Designing a helical minibinder against myoferlin

The chosen site on myoferlin poses a problem of mixed chemistry. Its beta strands and neighboring loops present nonpolar side chains among lysines, acids and small polar groups, so a binder has to cover the greasy parts while compensating any charges it takes out of water. The starting design, a 63-residue minibinder, meets this surface with two helices. All structures here are predictions, and the binding changes come from a computer's assessment of those interfaces, with nothing measured.

Target sequence: MLRVIVESASNIPKTKFGKPDPIVSVIFKDEKKKTKKVDNELNPVWNEILEFDLRGIPLDFSSSLGIIVKDFETIGQNKLIGTATVALKDLTGDQSRSLPYKLISLLNEKGQDTGATIDLVIGYDPPSAPHPNDLSGPSVPGMGGKLTLLKAQPPPGGGC

Starting binder: MSREELKKRFFRILNSILKALIIAQEDGDKKLTQALIALAIKHDDFFDENFYDEKEKKKKKSQ

Here is the predicted structure of the unmutated complex.
């Protein structure tokens, strides 16, 4: 399980209409999940939990979150406030971890720092379930022990 | 292709753009970083307009 707590953002720029109504989208693999909007806030607080099912696949060093913050518009497309990407490599491992990700800079469409930041807490519970069909993993201990520095042996063939 | 699978493929593409964005940022390639951010935003806007109706949440609940 990957749990993303979207805590708050700070210093969101004003719009021409005053204060935005910020919504956060979080992208992980083939999913996008969103917070509710917060009306008229330059320093919004969501404290929303967005959960992503790992489907038995642990995080790796290339794992990342995409963060897109938009101003909700009743008419037309929501307008970009800023975007960020978060590498998840510090959460990798075989133990459950929860780490704060504070003051993550939001960039505009030109890649410029907007001055706005977002605070997250990201929790990771590694998949711990063994293979149900892997009765003894190395059903052949010699195979599980791999090729000891012995000379190349014939393929073990169908002795099994 | 089901509409649900099409959404998943769309988000896989977005995720790939965002992963490339991380690499461009780490390399200090400002021009590529800007281009990838613009591409990611365009991609997400297209999705919201055509597949994931942001206004649907408003219509379905607030009324």
């Amino acid at each position: 399980m990957l749990r993303v707590i979207v805590e708050s953002a700070s210093n969101i720029p004003k719009t021409k209409f005053g204060k935005p109504d910020p919504i956060v989208s979080v992208i992980f693999k083939d999913e996008k999940k969103k917070t509710k909007k917060v009306d008229n806030e330059l320093n919004p607080v969501w404290n929303e939990i967005l959960e992503f099912d790992l489907r038995g696949i642990p995080l790796d060093f290339s794992s990342s979150l995409g963060i897109i913050v938009k101003d909700f518009e009743t008419i037309g497309q929501n307008k970009l406030i800023g975007t960020a990407t978060v590498a998840l490599k510090d959460l990798t491992g075989d133990q459950s971890r929860s780490l704060p990700y504070k003051l993550i800079s939001l960039l505009n469409e030109k890649g410029q720092d907007t001055g706005a930041t977002i605070d997250l807490v990201i929790g990771y519970d590694p998949p711990s379930a063994p293979h149900p069909n892997d009765l003894s993993g190395p059903s052949v201990p010699g195979m599980g022990g791999k090729l000891t520095l012995l000379k190349a042996q014939p393929p073990p063939g169908g002795g099994c | 292709m089901s509409r649900e699978e099409l959404k998943k493929r769309f988000f896989r593409i977005l995720n790939s753009i965002l992963k490339a964005l991380i690499i461009a940022q780490e390399d200090g390639d400002k021009k590529l970083t800007q281009a990838l951010i613009a591409l990611a935003i365009k991609h997400d806007d297209f999705f919201d307009e055509n597949f994931y109706d942001e206004k649907e949440k408003k219509k379905k609940k607030s009324q």

Each design makes substitutions in the parent sequence, the best binder up to that point.

It seems from the model that Q34W with D45S is unfavorable to binding. In the binder's second helix, Trp34 keeps the contact with target Lys110 and adds a hydrogen bond to the backbone of target Glu109. Ser45, however, only grazes target Lys70 and Gln77, where aspartate made a salt bridge and a hydrogen bond, respectively. The missing charge plausibly outweighs the gain.

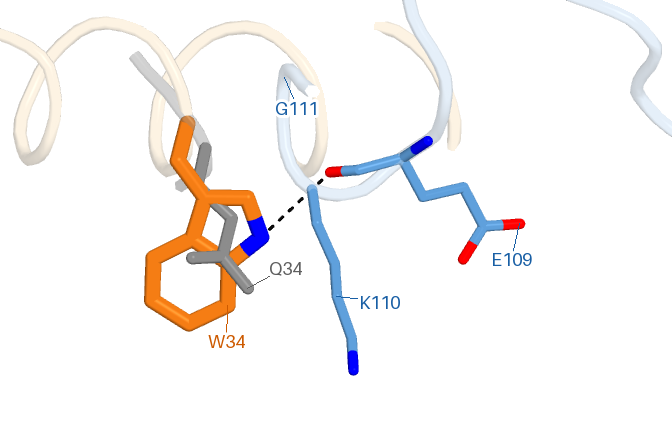
Q34W near target Glu109, Lys110 and Gly111, with the old side chain gray, the new one orange and target residues blue. Only one of the repeated predictions is pictured each time, with dashes for its possible hydrogen bonds; only those that persist from model to model count as bonds in the text.

With D48W and E49L, predicted binding weakens sharply. No reliable bound arrangement emerges, so the new contacts are unknown. In the parent sequence, Asp48 pairs with target Lys32 and Lys70, while Glu49 rests against target Gln77. Replacing both acids with nonpolar groups probably suits this positive patch poorly.

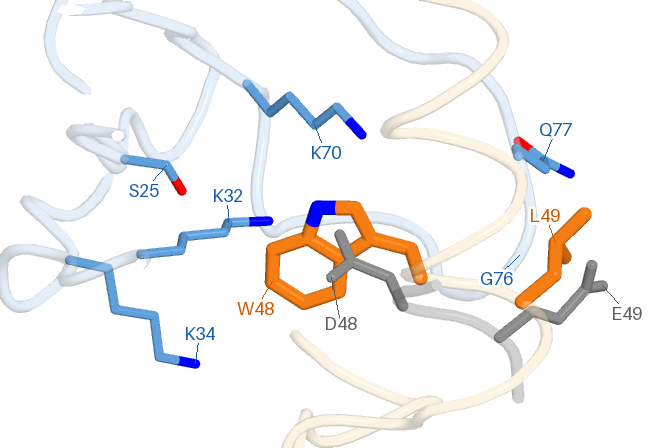
D48W and E49L with target Lys32, Lys34, Lys70 and Gln77.

With R12D and L18S, the binder likely ranks far below the parent sequence, and the model cannot place it with confidence. Both positions lie in the first helix. Arg12 formed a salt bridge with target Asp30, which an aspartate would repel, and Leu18 covered target Ile27 and Thr85, a job for which serine is small and polar. Either change could be responsible.

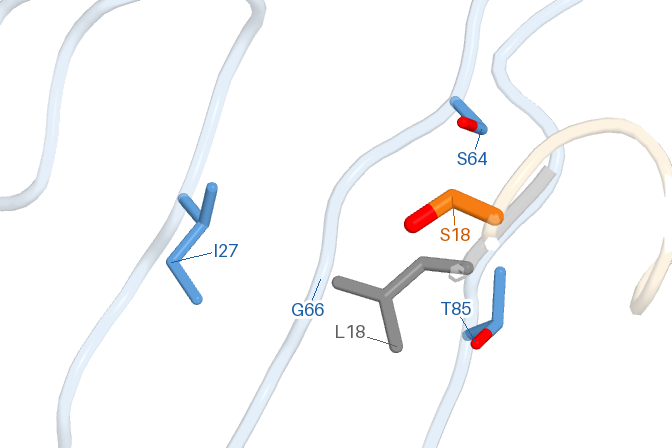
L18S with target Ile27, Ser64, Gly66 and Thr85.

The I37T and D44E variant's affinity is estimated to be much lower than that of the parent sequence. Its position on the target is uncertain. Threonine shrinks the nonpolar surface that Ile37 laid against target Leu107 and Glu109. Glutamate keeps the charge of Asp44, but its extra methylene may spoil the fit among target Lys32, Lys70 and Ile68.

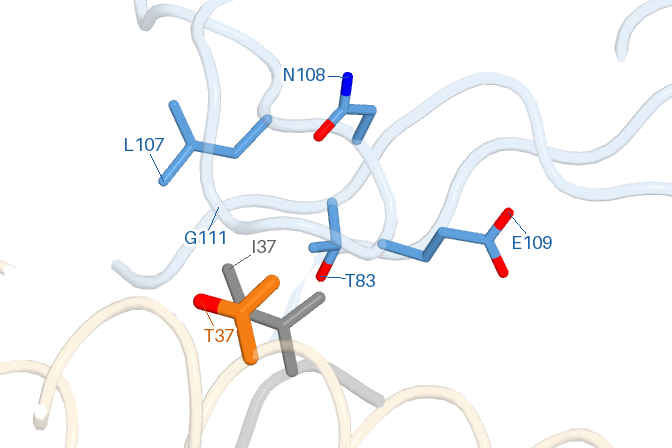
I37T with target Thr83, Leu107 and Glu109.

The predicted outcome of K8N and F11Y is a loss of binding. Asn8 still touches target Asp30 and removes a positive charge near target Arg55, while Tyr11 lies along target Asp30, Glu31 and Lys32 as phenylalanine did. These contacts leave the loss unexplained.

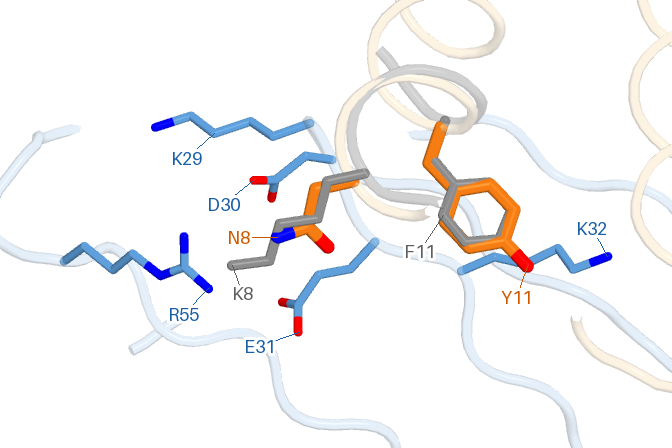
F11Y and K8N with target Asp30, Glu31, Lys32 and Arg55.

N15E with K58F appears in the model to be strongly unfavorable to binding. Glu15 stays against target Lys29 without forming a salt bridge, and Phe58 reaches target Phe72, where lysine had no lasting contact. Holding an unpaired carboxylate at the interface may be costly, though the contacts offer no clear cause.

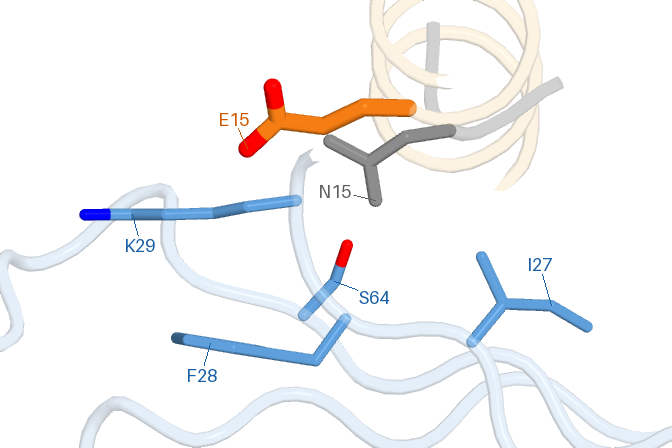
N15E with target Ile27, Phe28, Lys29 and Ser64.

With N15S and A38S, computed binding holds steady. Ser15 keeps the contact with target Lys29 and hydrogen bonds to its backbone, while Ser38, like the alanine before it, just brushes target Glu109. Small neutral polar groups seem acceptable at both places. The starting design remains the parent sequence.

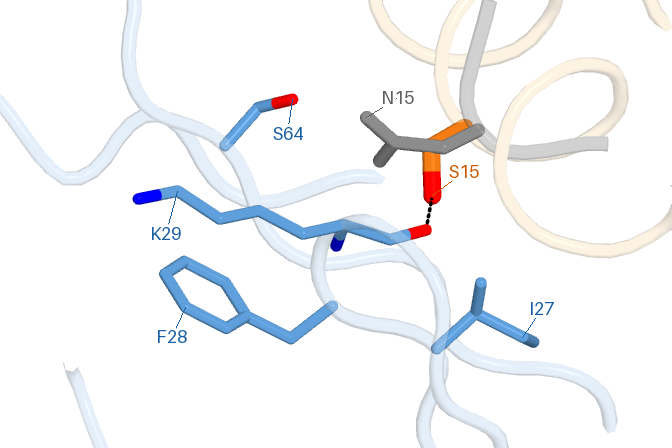
N15S beside target Phe28, Lys29 and Ser64.

With D45Y and K55H, the binder is expected to rank well below the parent sequence. Tyr45 loses the salt bridge to target Lys70 and hardly reaches target Gln77, and binder position 55 has no stable contact before or after. Binder Lys57 gains hydrogen bonds to the backbone of target Glu73 and Gly76, evidently too little to compensate. Designs with serine and tyrosine at 45 both fare poorly, suggesting that the acid matters.

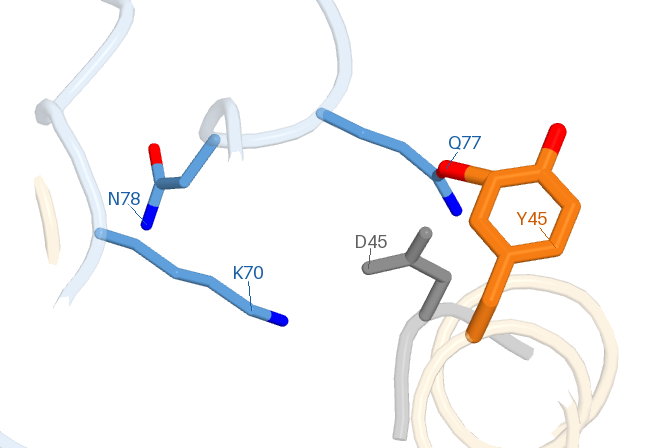
D45Y with target Lys70, Gln77 and Asn78.

The K19E and E54Y variant's affinity is estimated to be lower than that of the parent sequence. Binder Lys19 donated a hydrogen bond to the backbone of target Ser62. A carboxylate cannot do this, and Glu19 only skims target Ser62 and Ser64. Since binder position 54 stays off the target, the lost donor is the likelier cause.

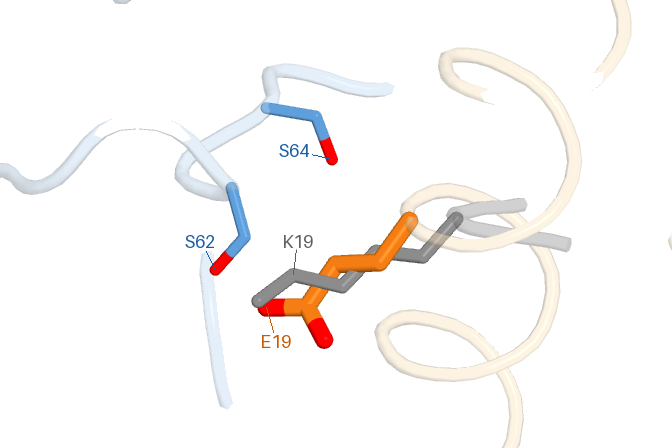
K19E with target Ser62 and Ser64.

The modelled outcome of L21I and E49M is no real change in binding. Ile21 draws back from target Thr85, and binder Gln25 loses its hydrogen bond to that residue. Met49 rests on target Gln77 as glutamate did. The charge at 49 thus looks dispensable, which points toward Asp48 as the costlier loss in the earlier D48W and E49L design. Neither substitution is kept.

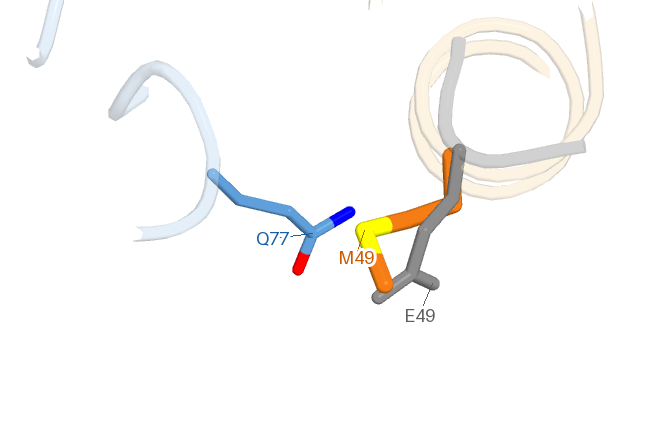
E49M beside target Gln77.

It seems that I37L with I41M is highly unfavorable to predicted binding. The model finds no convincing complex. In the parent sequence, Ile37 sits on target Leu107 and Glu109, and Ile41 on target Ile68, Leu80 and Thr83. Both replacements are still nonpolar, so this patch probably selects for shape as well as hydrophobicity.

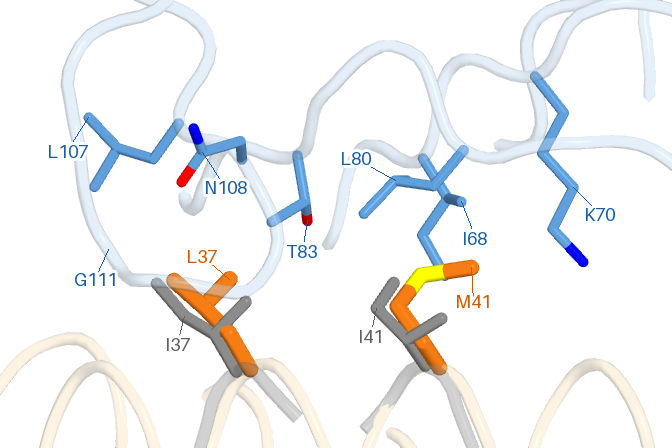
I37L and I41M with target Ile68, Leu80, Thr83 and Leu107.

With F11L and A38S, predicted binding improves. Leu11 covers target Asp30, Glu31 and Lys32 as the ring did, and Ser38 remains at the fringe of target Glu109. Elsewhere in the binder, Asn15 gains a hydrogen bond to the backbone of target Lys29, and Phe47 meets target Lys32. A smaller residue at 11 may let the helix settle better, consistent with the poorer tyrosine design, although F11L is not tested alone. This becomes the parent sequence.

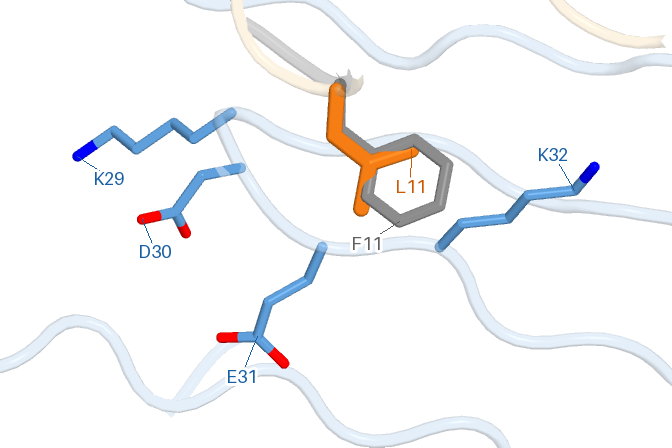
F11L with target Lys29, Asp30, Glu31 and Lys32.

With F47D and Y52S, the binder likely ranks above the parent sequence. Asp47 turns a packing contact with target Lys32 into a salt bridge, adding another acid opposite the lysine patch, and Ser52 lightly touches target Lys34. The first helix also adjusts: Leu18 gains contact with target Gly66 and trades its packing on target Thr85 for a backbone hydrogen bond, Lys19 reaches target Ser64, and Leu21 and Gln25 lose their hold on target Thr85. Both substitutions are carried forward.

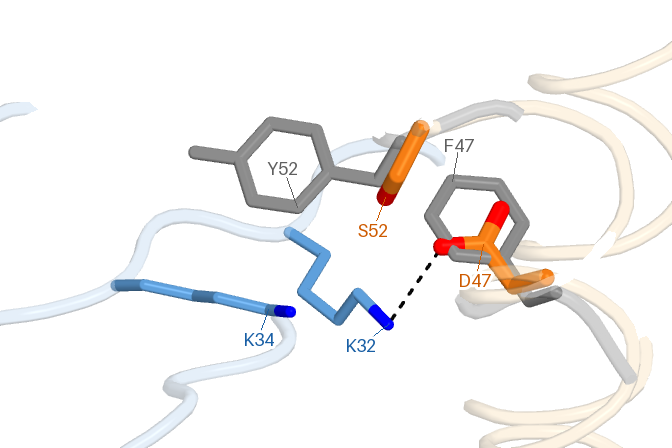
F47D and Y52S with target Lys32 and Lys34.

The I41V and S52Y variant's affinity is estimated to be below that of the new parent sequence. Val41, one carbon shorter, keeps target Leu80 but loses target Ile68, and binder Ile37 comes away from target Thr83. The restored Tyr52 lies against target Lys32 and Lys34. An underfilled nonpolar patch is a reasonable explanation, though the tyrosine may share the blame.

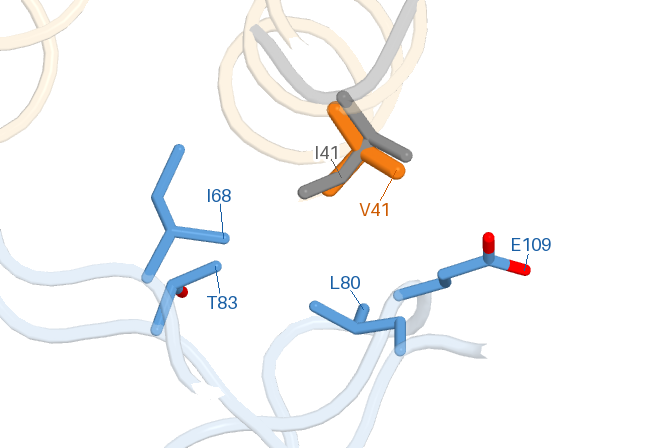
I41V with target Ile68, Leu80 and Thr83.

The computed outcome of L21Q and D47F is a loss of binding. Gln21 gains a hydrogen bond to target Thr85, but Phe47 gives up the salt bridge with target Lys32 for simple packing. Binder Leu18 also loses its contacts with target Ile27, Gly66 and Thr85. The result fits a preference for aspartate at 47, without separating that from the disturbance in the first helix.

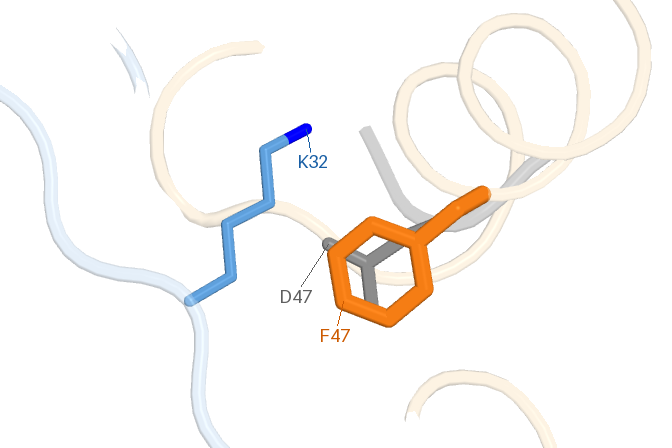
D47F beside target Lys32.

In the model, I22E with Q34K seems inconsequential for binding. Glu22 still lies over target Thr85 and Ala87 and adds a hydrogen bond to target Ser64, while the binder's Lys34 touches target Lys110 as glutamine did. Binder Leu18, Lys19 and Ile37 give up some contact, so gains and losses may cancel. The parent sequence is retained.

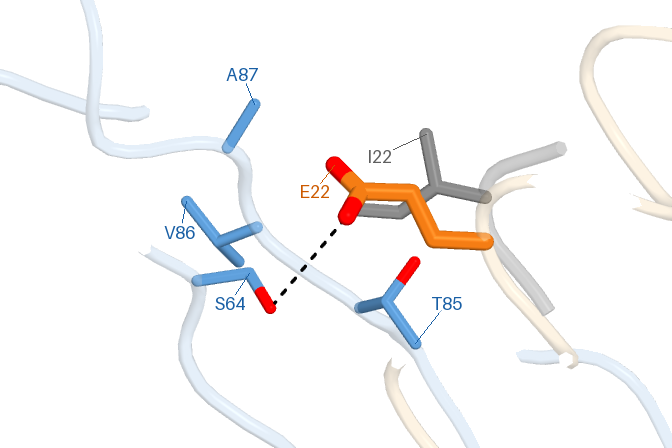
I22E with target Ser64, Thr85, Val86 and Ala87.

The best design overall carries F11L, A38S, F47D and Y52S. It is predicted to bind far better than the starting design, and the model is confident in its interface.

Final binder: MSREELKKRFLRILNSILKALIIAQEDGDKKLTQALISLAIKHDDFDDENFSDEKEKKKKKSQ

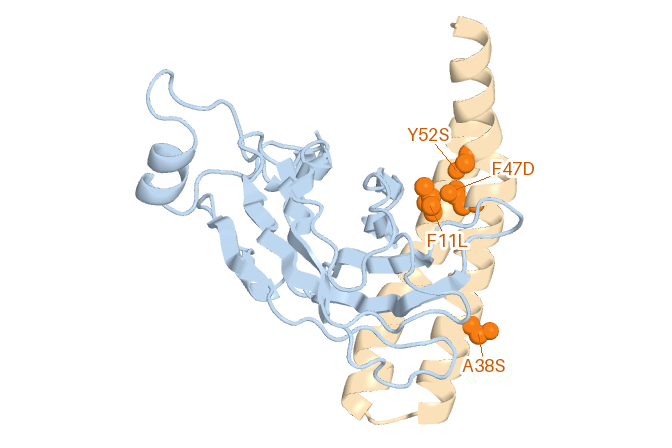
The final complex, with the target pale blue, the binder pale orange and side chains that differ from the start as orange spheres.

For this target, the predictions favor a second helix that sets acids beside a closely fitted nonpolar patch. Binder aspartates at 44, 45, 47 and 48 answer the cluster of target Lys32, Lys34 and Lys70, while isoleucines at 37 and 41 cover target Ile68, Leu80, Thr83 and Leu107. In the first helix, the favored set is Leu11 along target Asp30 to Lys32, Arg12 opposite target Asp30, a small neutral polar residue at 15, Leu18 over target Ile27 and Gly66, and Lys19 donating to the backbone of target Ser62.

Binder positions 21, 22, 34, 38 and 49 appear more forgiving. The predictions argue against removing the aspartates, placing acids at 12, 15 or 19, and reshaping the isoleucines, even conservatively. Because the substitutions come in pairs, each single-position preference remains an inference.